# Mutations in an antibody Fv directed at a bacterial DUF503 protein

The target is a bacterial DUF503 domain-containing protein, possibly represented here by a single domain.

Target sequence: MRVNCSGNPGVKNKKRKIENRMLLGICTINLYFPDSHSLKDKRSIIKSIKLRIRNNFNVSVSEINNYDLWKNTTLGIACIGNEKRYLNGVLNEVIKFIENQNKLQVINFKTTIL

The binding site comprises a helix, the strand that follows it, and neighbouring strand and loop residues. The binder is an antibody Fv with heavy (HC) and light (LC) chains, each numbered sequentially.

Starting design: VH: QVQLQESGPGLVKPSETLSLTCTVSGFSLTSYFYHWVRQAPGKGLEWLGVILDSGHPHYNTPFTSRLTISVDTSKNQFSLKLSSVTAADTAVYYCARSYSIYVDHWGQGTLVTVSS VL: EIVLTQSPDFQSVTPKEKVTITCRASQSDEQPIHWYQQKPDQSPKLLIKHTTELMSGIPSRFSGSGSGTDFTLTINSLEAEDAATYYCQQRDDFLMTFGQGTKLEIK

Predicted complex (target, then binder):
Amino acid sequence: MRVNCSGNPGVKNKKRKIENRMLLGICTINLYFPDSHSLKDKRSIIKSIKLRIRNNFNVSVSEINNYDLWKNTTLGIACIGNEKRYLNGVLNEVIKFIENQNKLQVINFKTTIL
Amino acid sequence: QVQLQESGPGLVKPSETLSLTCTVSGFSLTSYFYHWVRQAPGKGLEWLGVILDSGHPHYNTPFTSRLTISVDTSKNQFSLKLSSVTAADTAVYYCARSYSIYVDHWGQGTLVTVSS
Amino acid sequence: EIVLTQSPDFQSVTPKEKVTITCRASQSDEQPIHWYQQKPDQSPKLLIKHTTELMSGIPSRFSGSGSGTDFTLTINSLEAEDAATYYCQQRDDFLMTFGQGTKLEIK
Repeated sequence: MRVNCSGNPGVKNKKRKIENRMLLGICTINLYFPDSHSLKDKRSIIKSIKLRIRNNFNVSVSEINNYDLWKNTTLGIACIGNEKRYLNGVLNEVIKFIENQNKLQVINFKTTIL
Repeated sequence: QVQLQESGPGLVKPSETLSLTCTVSGFSLTSYFYHWVRQAPGKGLEWLGVILDSGHPHYNTPFTSRLTISVDTSKNQFSLKLSSVTAADTAVYYCARSYSIYVDHWGQGTLVTVSS
Repeated sequence: EIVLTQSPDFQSVTPKEKVTITCRASQSDEQPIHWYQQKPDQSPKLLIKHTTELMSGIPSRFSGSGSGTDFTLTINSLEAEDAATYYCQQRDDFLMTFGQGTKLEIK
């Protein structure tokens, strides 16, 4: 029986192997900026939001689509762990954090565990 | 004092077009998403569609061919038209405002009866 | 396409009892559930957002829980004024889905 840095201990029986269990939590979140009147306004808000997310959560965050829209963007958020409930919990807290920020609203989001 | 108020005829004949308007007050129309939801007598809530302040609507699949939602930001109003109505379209119609992924304010509702 | 199924459809309840209403999503997308209360002849009112967050002014006897496909609304000590129909709701993209509703009546 052996435990890797990211996995649970394994038992060698039937089709057993010792492995790292690494799960990837991904969230795509679409945002709307009601008070944005230019790409400059939007980019300033996005820069601030990304910084606050990084300061409060151990996640990767990036703008991944809709760069040219004045009032919309798409953020990608990712985190690594070894348990689905933990990853969903972290991503759900990030979504709540974003929703509570001023100057934006969440349109929708999708979460996937790989 | 956020308020949404439905208005329009309470009686519509079969095969005609149901037309309703929601007037919003106490906030800027351009800041939220606006929905129509209906409730047949004794039944549950049925989402019809949403319109963004940009004028882009999204409709529930069964209504795609009959439903038009529009917005007039100069009047602080958004509207519903449902064509080719039958008795199955008799319901209380609600306009609603969503913040993020949930509805935070509802209109009072208006009963529309489809009858000869 | 997500279908939300509530249970029970109807329940006759006694004041002071604990009441549990369930909402099951047809597939897991790890989205939160929102709960609405609709009293007779009134518009729906947002009760709980994000599965567990009570809205301002909602009595603490209400609580929400759950994850994945299974969600619960609990009323720990039912009051007569809690007689209403309760709806769960989920949003996916621009689509909004409501459960069929659970009606509570006072015995």

Initially, HC Y99, HC S100 and LC H50 gather around target E99 on the helix. Along the strand, HC I101, LC P32 and LC F94 together cover target V106, I107 and F109, while HC F33 and D53 meet target Y32. All structures and binding effects are computed rather than measured, and may be mistaken.

## HC S54K

HC S54, in CDR-H2, has no consistent target contact. Lysine here gives a poorer predicted binder, so the starting design remains the baseline. The complex cannot be modelled reliably, leaving the cause unclear.

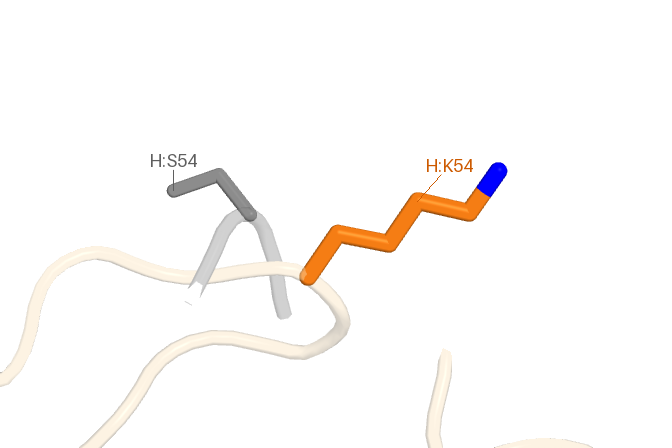
HC S54K, with the old side chain gray and the new one orange; target residues, blue in close-ups, are too distant to appear. Each close-up shows one of several predicted models, with close polar atoms joined by dashes; the text follows the consensus of the predictions, so the two can differ.

## HC Y99K

In CDR-H3, HC Y99 lies against target E99 and Q105 and hydrogen-bonds to the E99 backbone. The mutation is expected to enhance affinity and enters the baseline.

Lysine keeps the Q105 contact, bonds to the backbones of target E99 and Q101, and pairs its main chain with target V106. HC Y102 gains a hydrogen bond to target E99, while HC S100 loses its bond to V106. A flexible chain ending in an amine plausibly suits the carbonyls exposed at the helix end.

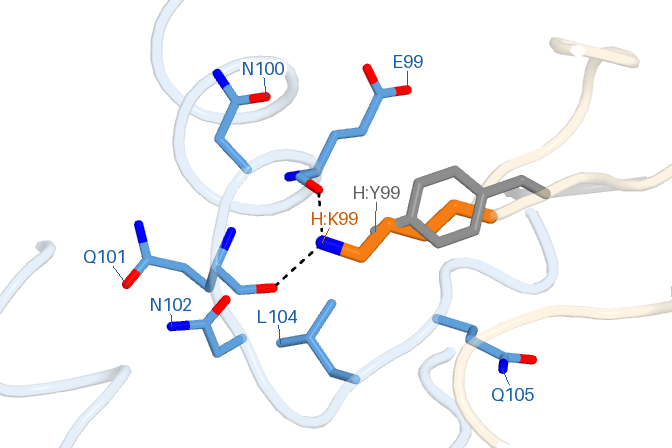
HC Y99K beside target E99, Q101 and Q105.

## HC S31T, K99R and Y102F

HC S31 makes a backbone hydrogen bond to target Q105, HC K99 engages the helix end, and HC Y102 bonds to target E99. The combination is predicted to be damaging and is dropped.

Threonine adds contact with target P34, but arginine lacks the bond to target Q101, and phenylalanine, with no hydroxyl, only grazes E99. These lost hydrogen bonds may be responsible, although no mutation is isolated.

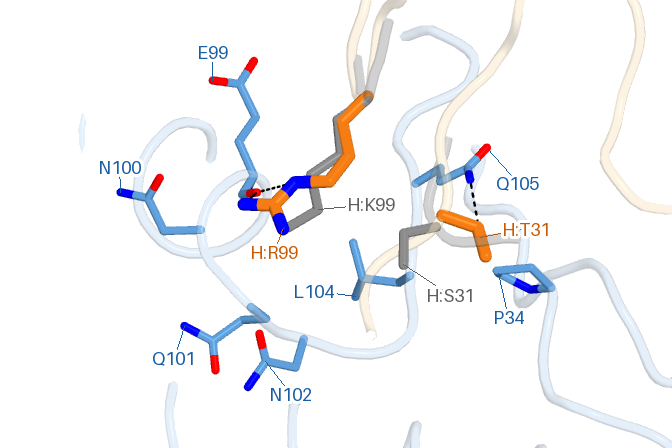
HC K99R and S31T with target P34, E99, Q101 and Q105.

## HC T30A, S31T and F33H

In CDR-H1, HC T30 skims target P34, D35 and Q105, HC S31 bonds to Q105, and HC F33 rests on target Y32 and Q105. This design is a far poorer predicted binder, and the baseline stands. No dependable binding geometry emerges. A more polar ring at HC 33 might weaken packing, but the other mutations could contribute.

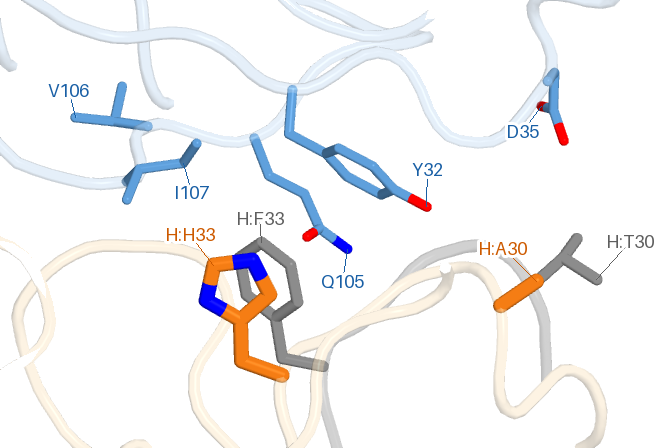
HC F33H and T30A near target Y32, D35 and Q105.

## HC S31R

HC S31 contacts target Q105 through a backbone hydrogen bond. Arginine is predicted to be tolerated without clear benefit and is not adopted. It preserves that bond and adds a salt bridge to target D35, whose value may be offset by the cost of desolvating and ordering a long side chain.

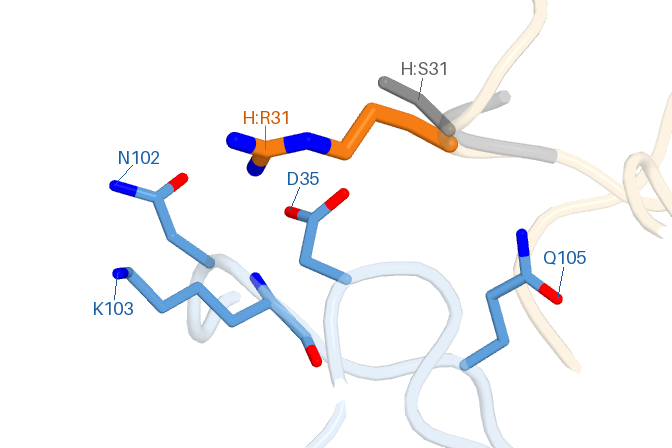
HC S31R with target D35, K103 and Q105.

## HC D53Y

HC D53 hydrogen-bonds to target Y32, sits against Y32 and P34, and forms a salt bridge with target K71. Expected affinity is about the same with tyrosine, and aspartate stays.

Tyrosine makes no lasting contact and HC F33 leaves target Y32, while HC T30 gains a hydrogen bond to target D35. That bond may compensate, or the aspartate contacts may contribute little overall.

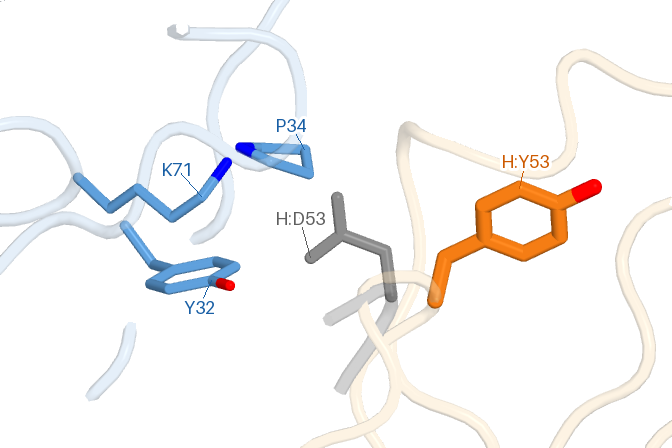
HC D53Y near target Y32, P34 and K71.

## HC F33N and S100M with LC D29Q

HC F33 contacts target Y32 and Q105, HC S100 nestles against and bonds to target E99, and LC D29 brushes target K110. These mutations are expected to reduce affinity sharply and are discarded. The binder's placement is uncertain. Lost aromatic packing and crowding near E99 are both possible causes.

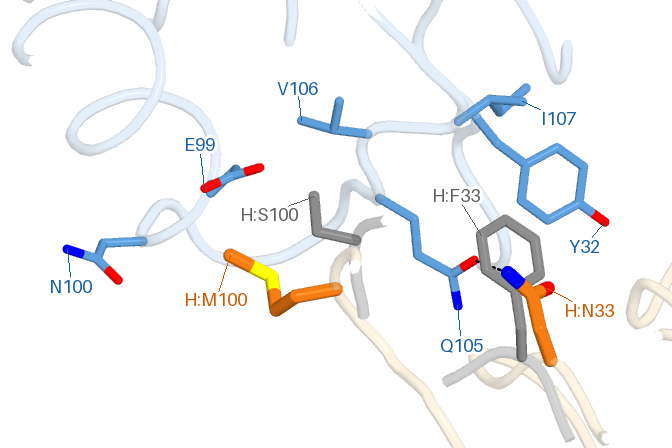
HC F33N and S100M with target Y32, E99, Q105 and V106.

## LC D92N

LC D92, in CDR-L3, makes marginal contact with target N108. The mutation is predicted to be neutral, leaving the baseline unchanged. Asparagine is equally peripheral, suggesting that the charge matters little here.

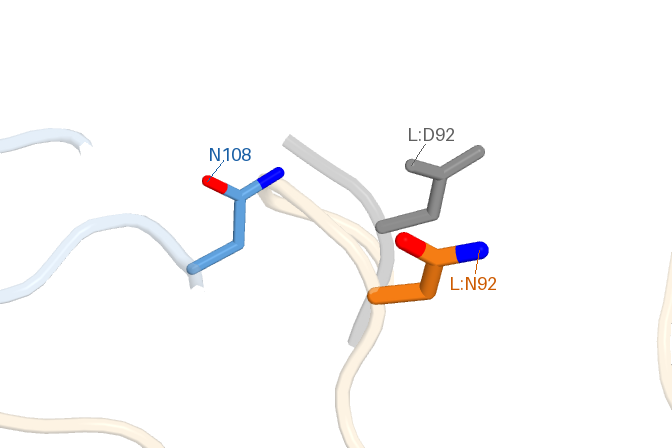
LC D92N beside target N108.

## LC I33V

LC I33, in CDR-L1, does not consistently reach the target. Valine gives a comparable predicted binder and is not retained. It also stays off the target, while HC K99 gains a bond to the target L104 backbone and LC H50 loses packing against target E99. These shifts may cancel.

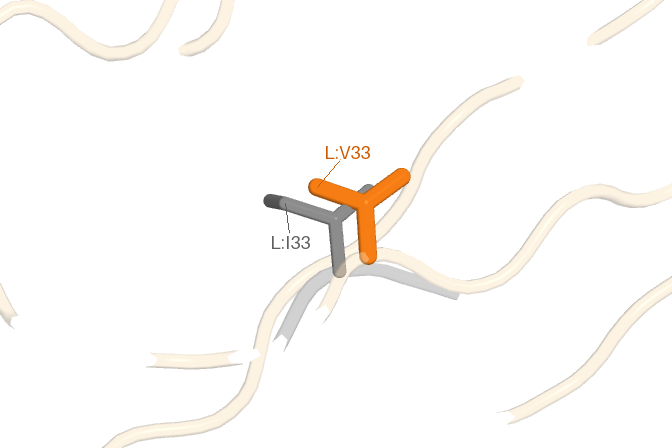
LC I33V, with no target residue near enough to draw.

## HC F33G and S54D with LC Q31Y

HC F33 lies against target Y32 and Q105, HC S54 grazes Y32, and LC Q31 hydrogen-bonds to the target F109 backbone. The set is predicted to be severely damaging and is not kept.

No reliable complex is obtained. Every design replacing HC F33 fares much worse, which suggests that the ring matters, although each carries other mutations.

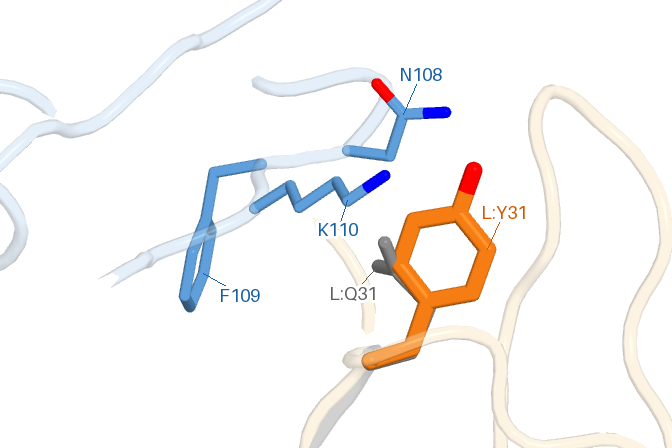
LC Q31Y, superimposed on the baseline pose, with target N108, F109 and K110.

## HC S31Y

The baseline serine at HC 31 offers its backbone bond to target Q105. Tyrosine leaves predicted affinity essentially level, so serine remains.

The bond persists, and tyrosine contacts target P34, D35 and K103 and hydrogen-bonds to D35. HC T30 and HC Y32 also gain contacts. As with arginine, extra interactions at this edge apparently bring little net benefit.

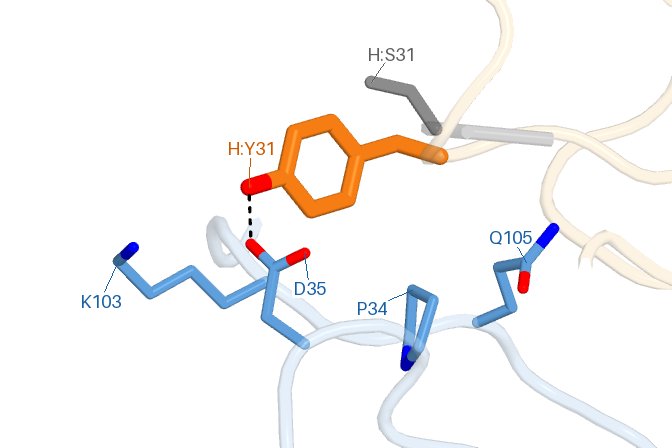
HC S31Y among target P34, D35, K103 and Q105.

## HC D53M and Y102K with LC H50V

HC D53 engages target Y32, P34 and K71. HC Y102 and LC H50 both hydrogen-bond to target E99, and the histidine also leans on E99 and target F109. A much poorer predicted binder results, and the baseline holds.

The new contacts cannot be assigned with confidence. Because HC D53Y is tolerated, disruption around target E99 is a plausible but unproven cause.

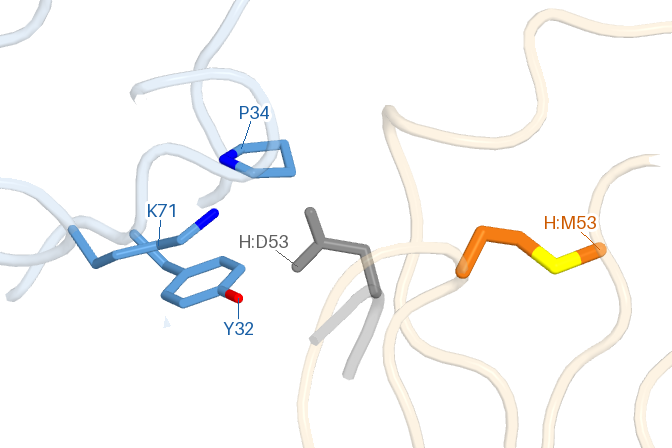
HC D53M with target Y32, P34 and K71.

## HC K99T with LC E30S and D92S

HC K99 bonds to the backbones of target E99, Q101 and V106. LC E30 lightly contacts target K110 and T111, as LC D92 does target N108. The design is expected to reduce affinity greatly and is set aside.

Its binding mode is unresolved. Threonine is probably too short to reach the carbonyls that lysine engages, though the LC mutations may share responsibility.

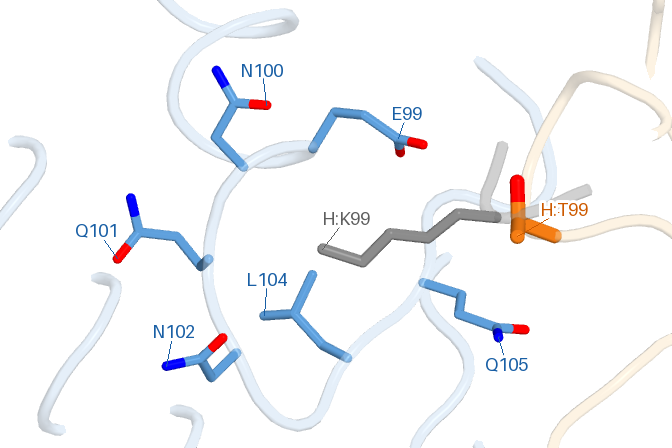
HC K99T near target E99, Q101 and Q105.

## HC H56N with LC E53D and R91H

HC H56 has no stable target contact, LC E53 only just reaches target K96, and LC R91 skims target V106 and I107. Together the mutations are predicted to be advantageous, and all three join the baseline.

LC D53 settles against target K96 in a salt bridge, LC H91 hydrogen-bonds to the target I107 backbone, and HC N56 remains out of contact. The shorter LC side chains may place their polar groups better, but individual contributions cannot be separated.

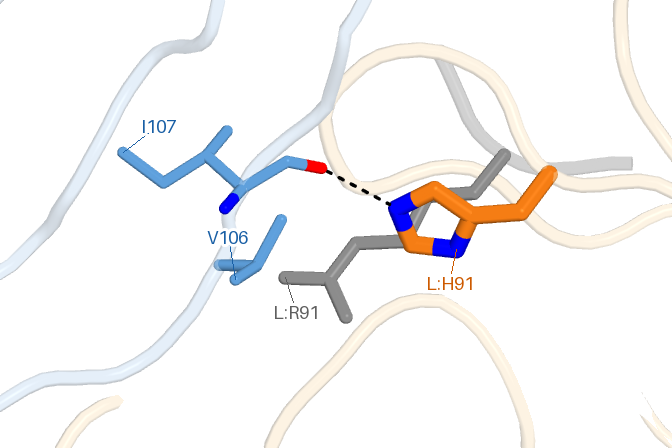
LC R91H beside target V106 and I107.

## HC I101T

HC I101, in CDR-H3, presses against target F109. Threonine is expected to reduce affinity, so isoleucine is kept.

The new side chain makes only glancing contact with target V106 through F109. LC H50 loses packing against target K96 and E99, though peripheral contacts appear, including a bond from LC D92 to target N108. A smaller, polar residue probably covers this hydrophobic patch less well.

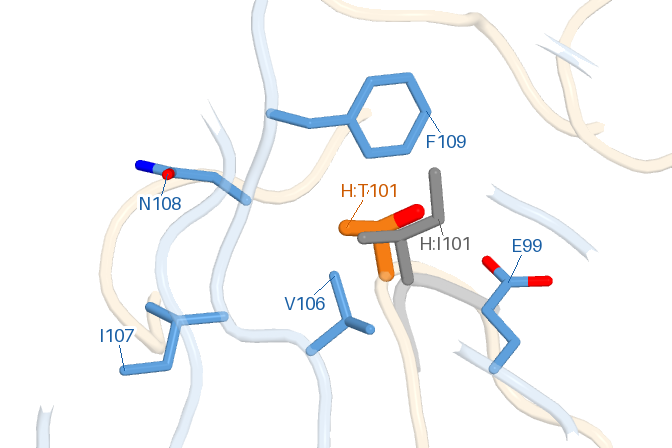
HC I101T with target E99, V106, I107 and F109.

## HC Y34L

HC Y34, in CDR-H1, makes no persistent contact with the target. The leucine design is a better predicted binder and becomes the baseline.

Leucine likewise stays off the target. HC D53 gains contact with target P34, and HC T30 loses a backbone bond to target Q105. These changes do not clearly explain the gain, which may reflect altered support for the loop carrying HC F33.

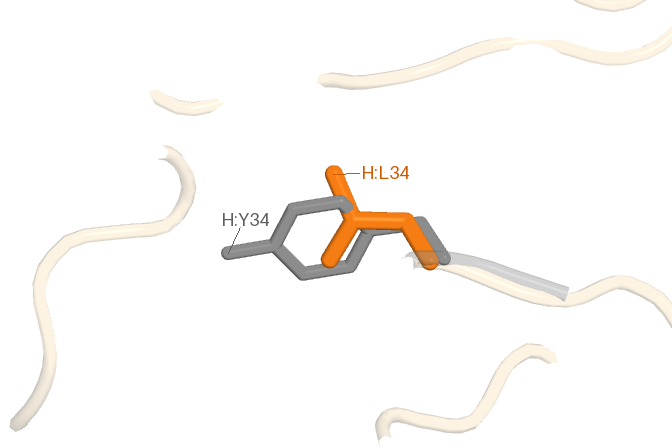
HC Y34L, with no target residue within drawing range.

## Resulting design and interface preferences

The best design combines HC Y34L, H56N and Y99K with LC E53D and R91H. It is a far better predicted binder than the starting Fv, and its interface is modelled with moderate confidence.

Final design: VH: QVQLQESGPGLVKPSETLSLTCTVSGFSLTSYFLHWVRQAPGKGLEWLGVILDSGNPHYNTPFTSRLTISVDTSKNQFSLKLSSVTAADTAVYYCARSKSIYVDHWGQGTLVTVSS VL: EIVLTQSPDFQSVTPKEKVTITCRASQSDEQPIHWYQQKPDQSPKLLIKHTTDLMSGIPSRFSGSGSGTDFTLTINSLEAEDAATYYCQQHDDFLMTFGQGTKLEIK

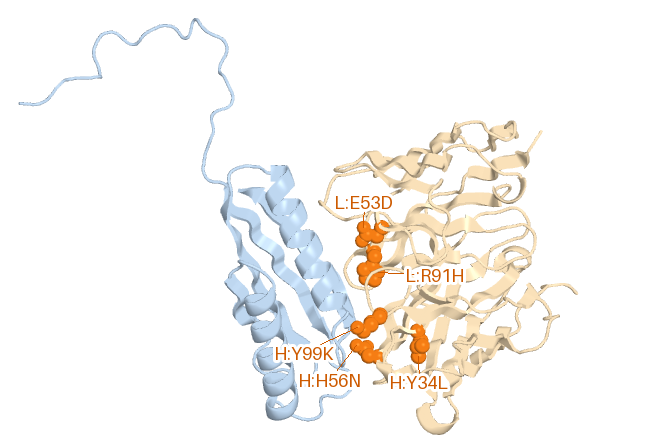
The final complex, with the target pale blue, the binder pale orange and side chains that differ from the start as orange spheres.

At the helix, the predictions favor polar partners: lysine at HC 99 for the target E99 and Q101 backbones, and hydrogen-bonding side chains at HC 100, HC 102 and LC 50 for target E99. Aspartate at LC 53, facing target K96, and histidine at LC 91, facing the target I107 backbone, are favored as a set with HC N56.

Along the strands, they favor hydrophobic cover, with HC I101 and LC P32 on target F109, LC F94 on target I107, and HC F33 across target Y32 and Q105 to I107. LC Q31 supplies a bond to the target F109 backbone, and leucine is preferred to tyrosine behind the interface at HC 34.

The predictions disfavor threonine at HC 101, lysine at HC 54, and combinations that replace HC F33 or K99 or remove partners of target E99. Larger residues at HC 31 add contacts without improving expected affinity.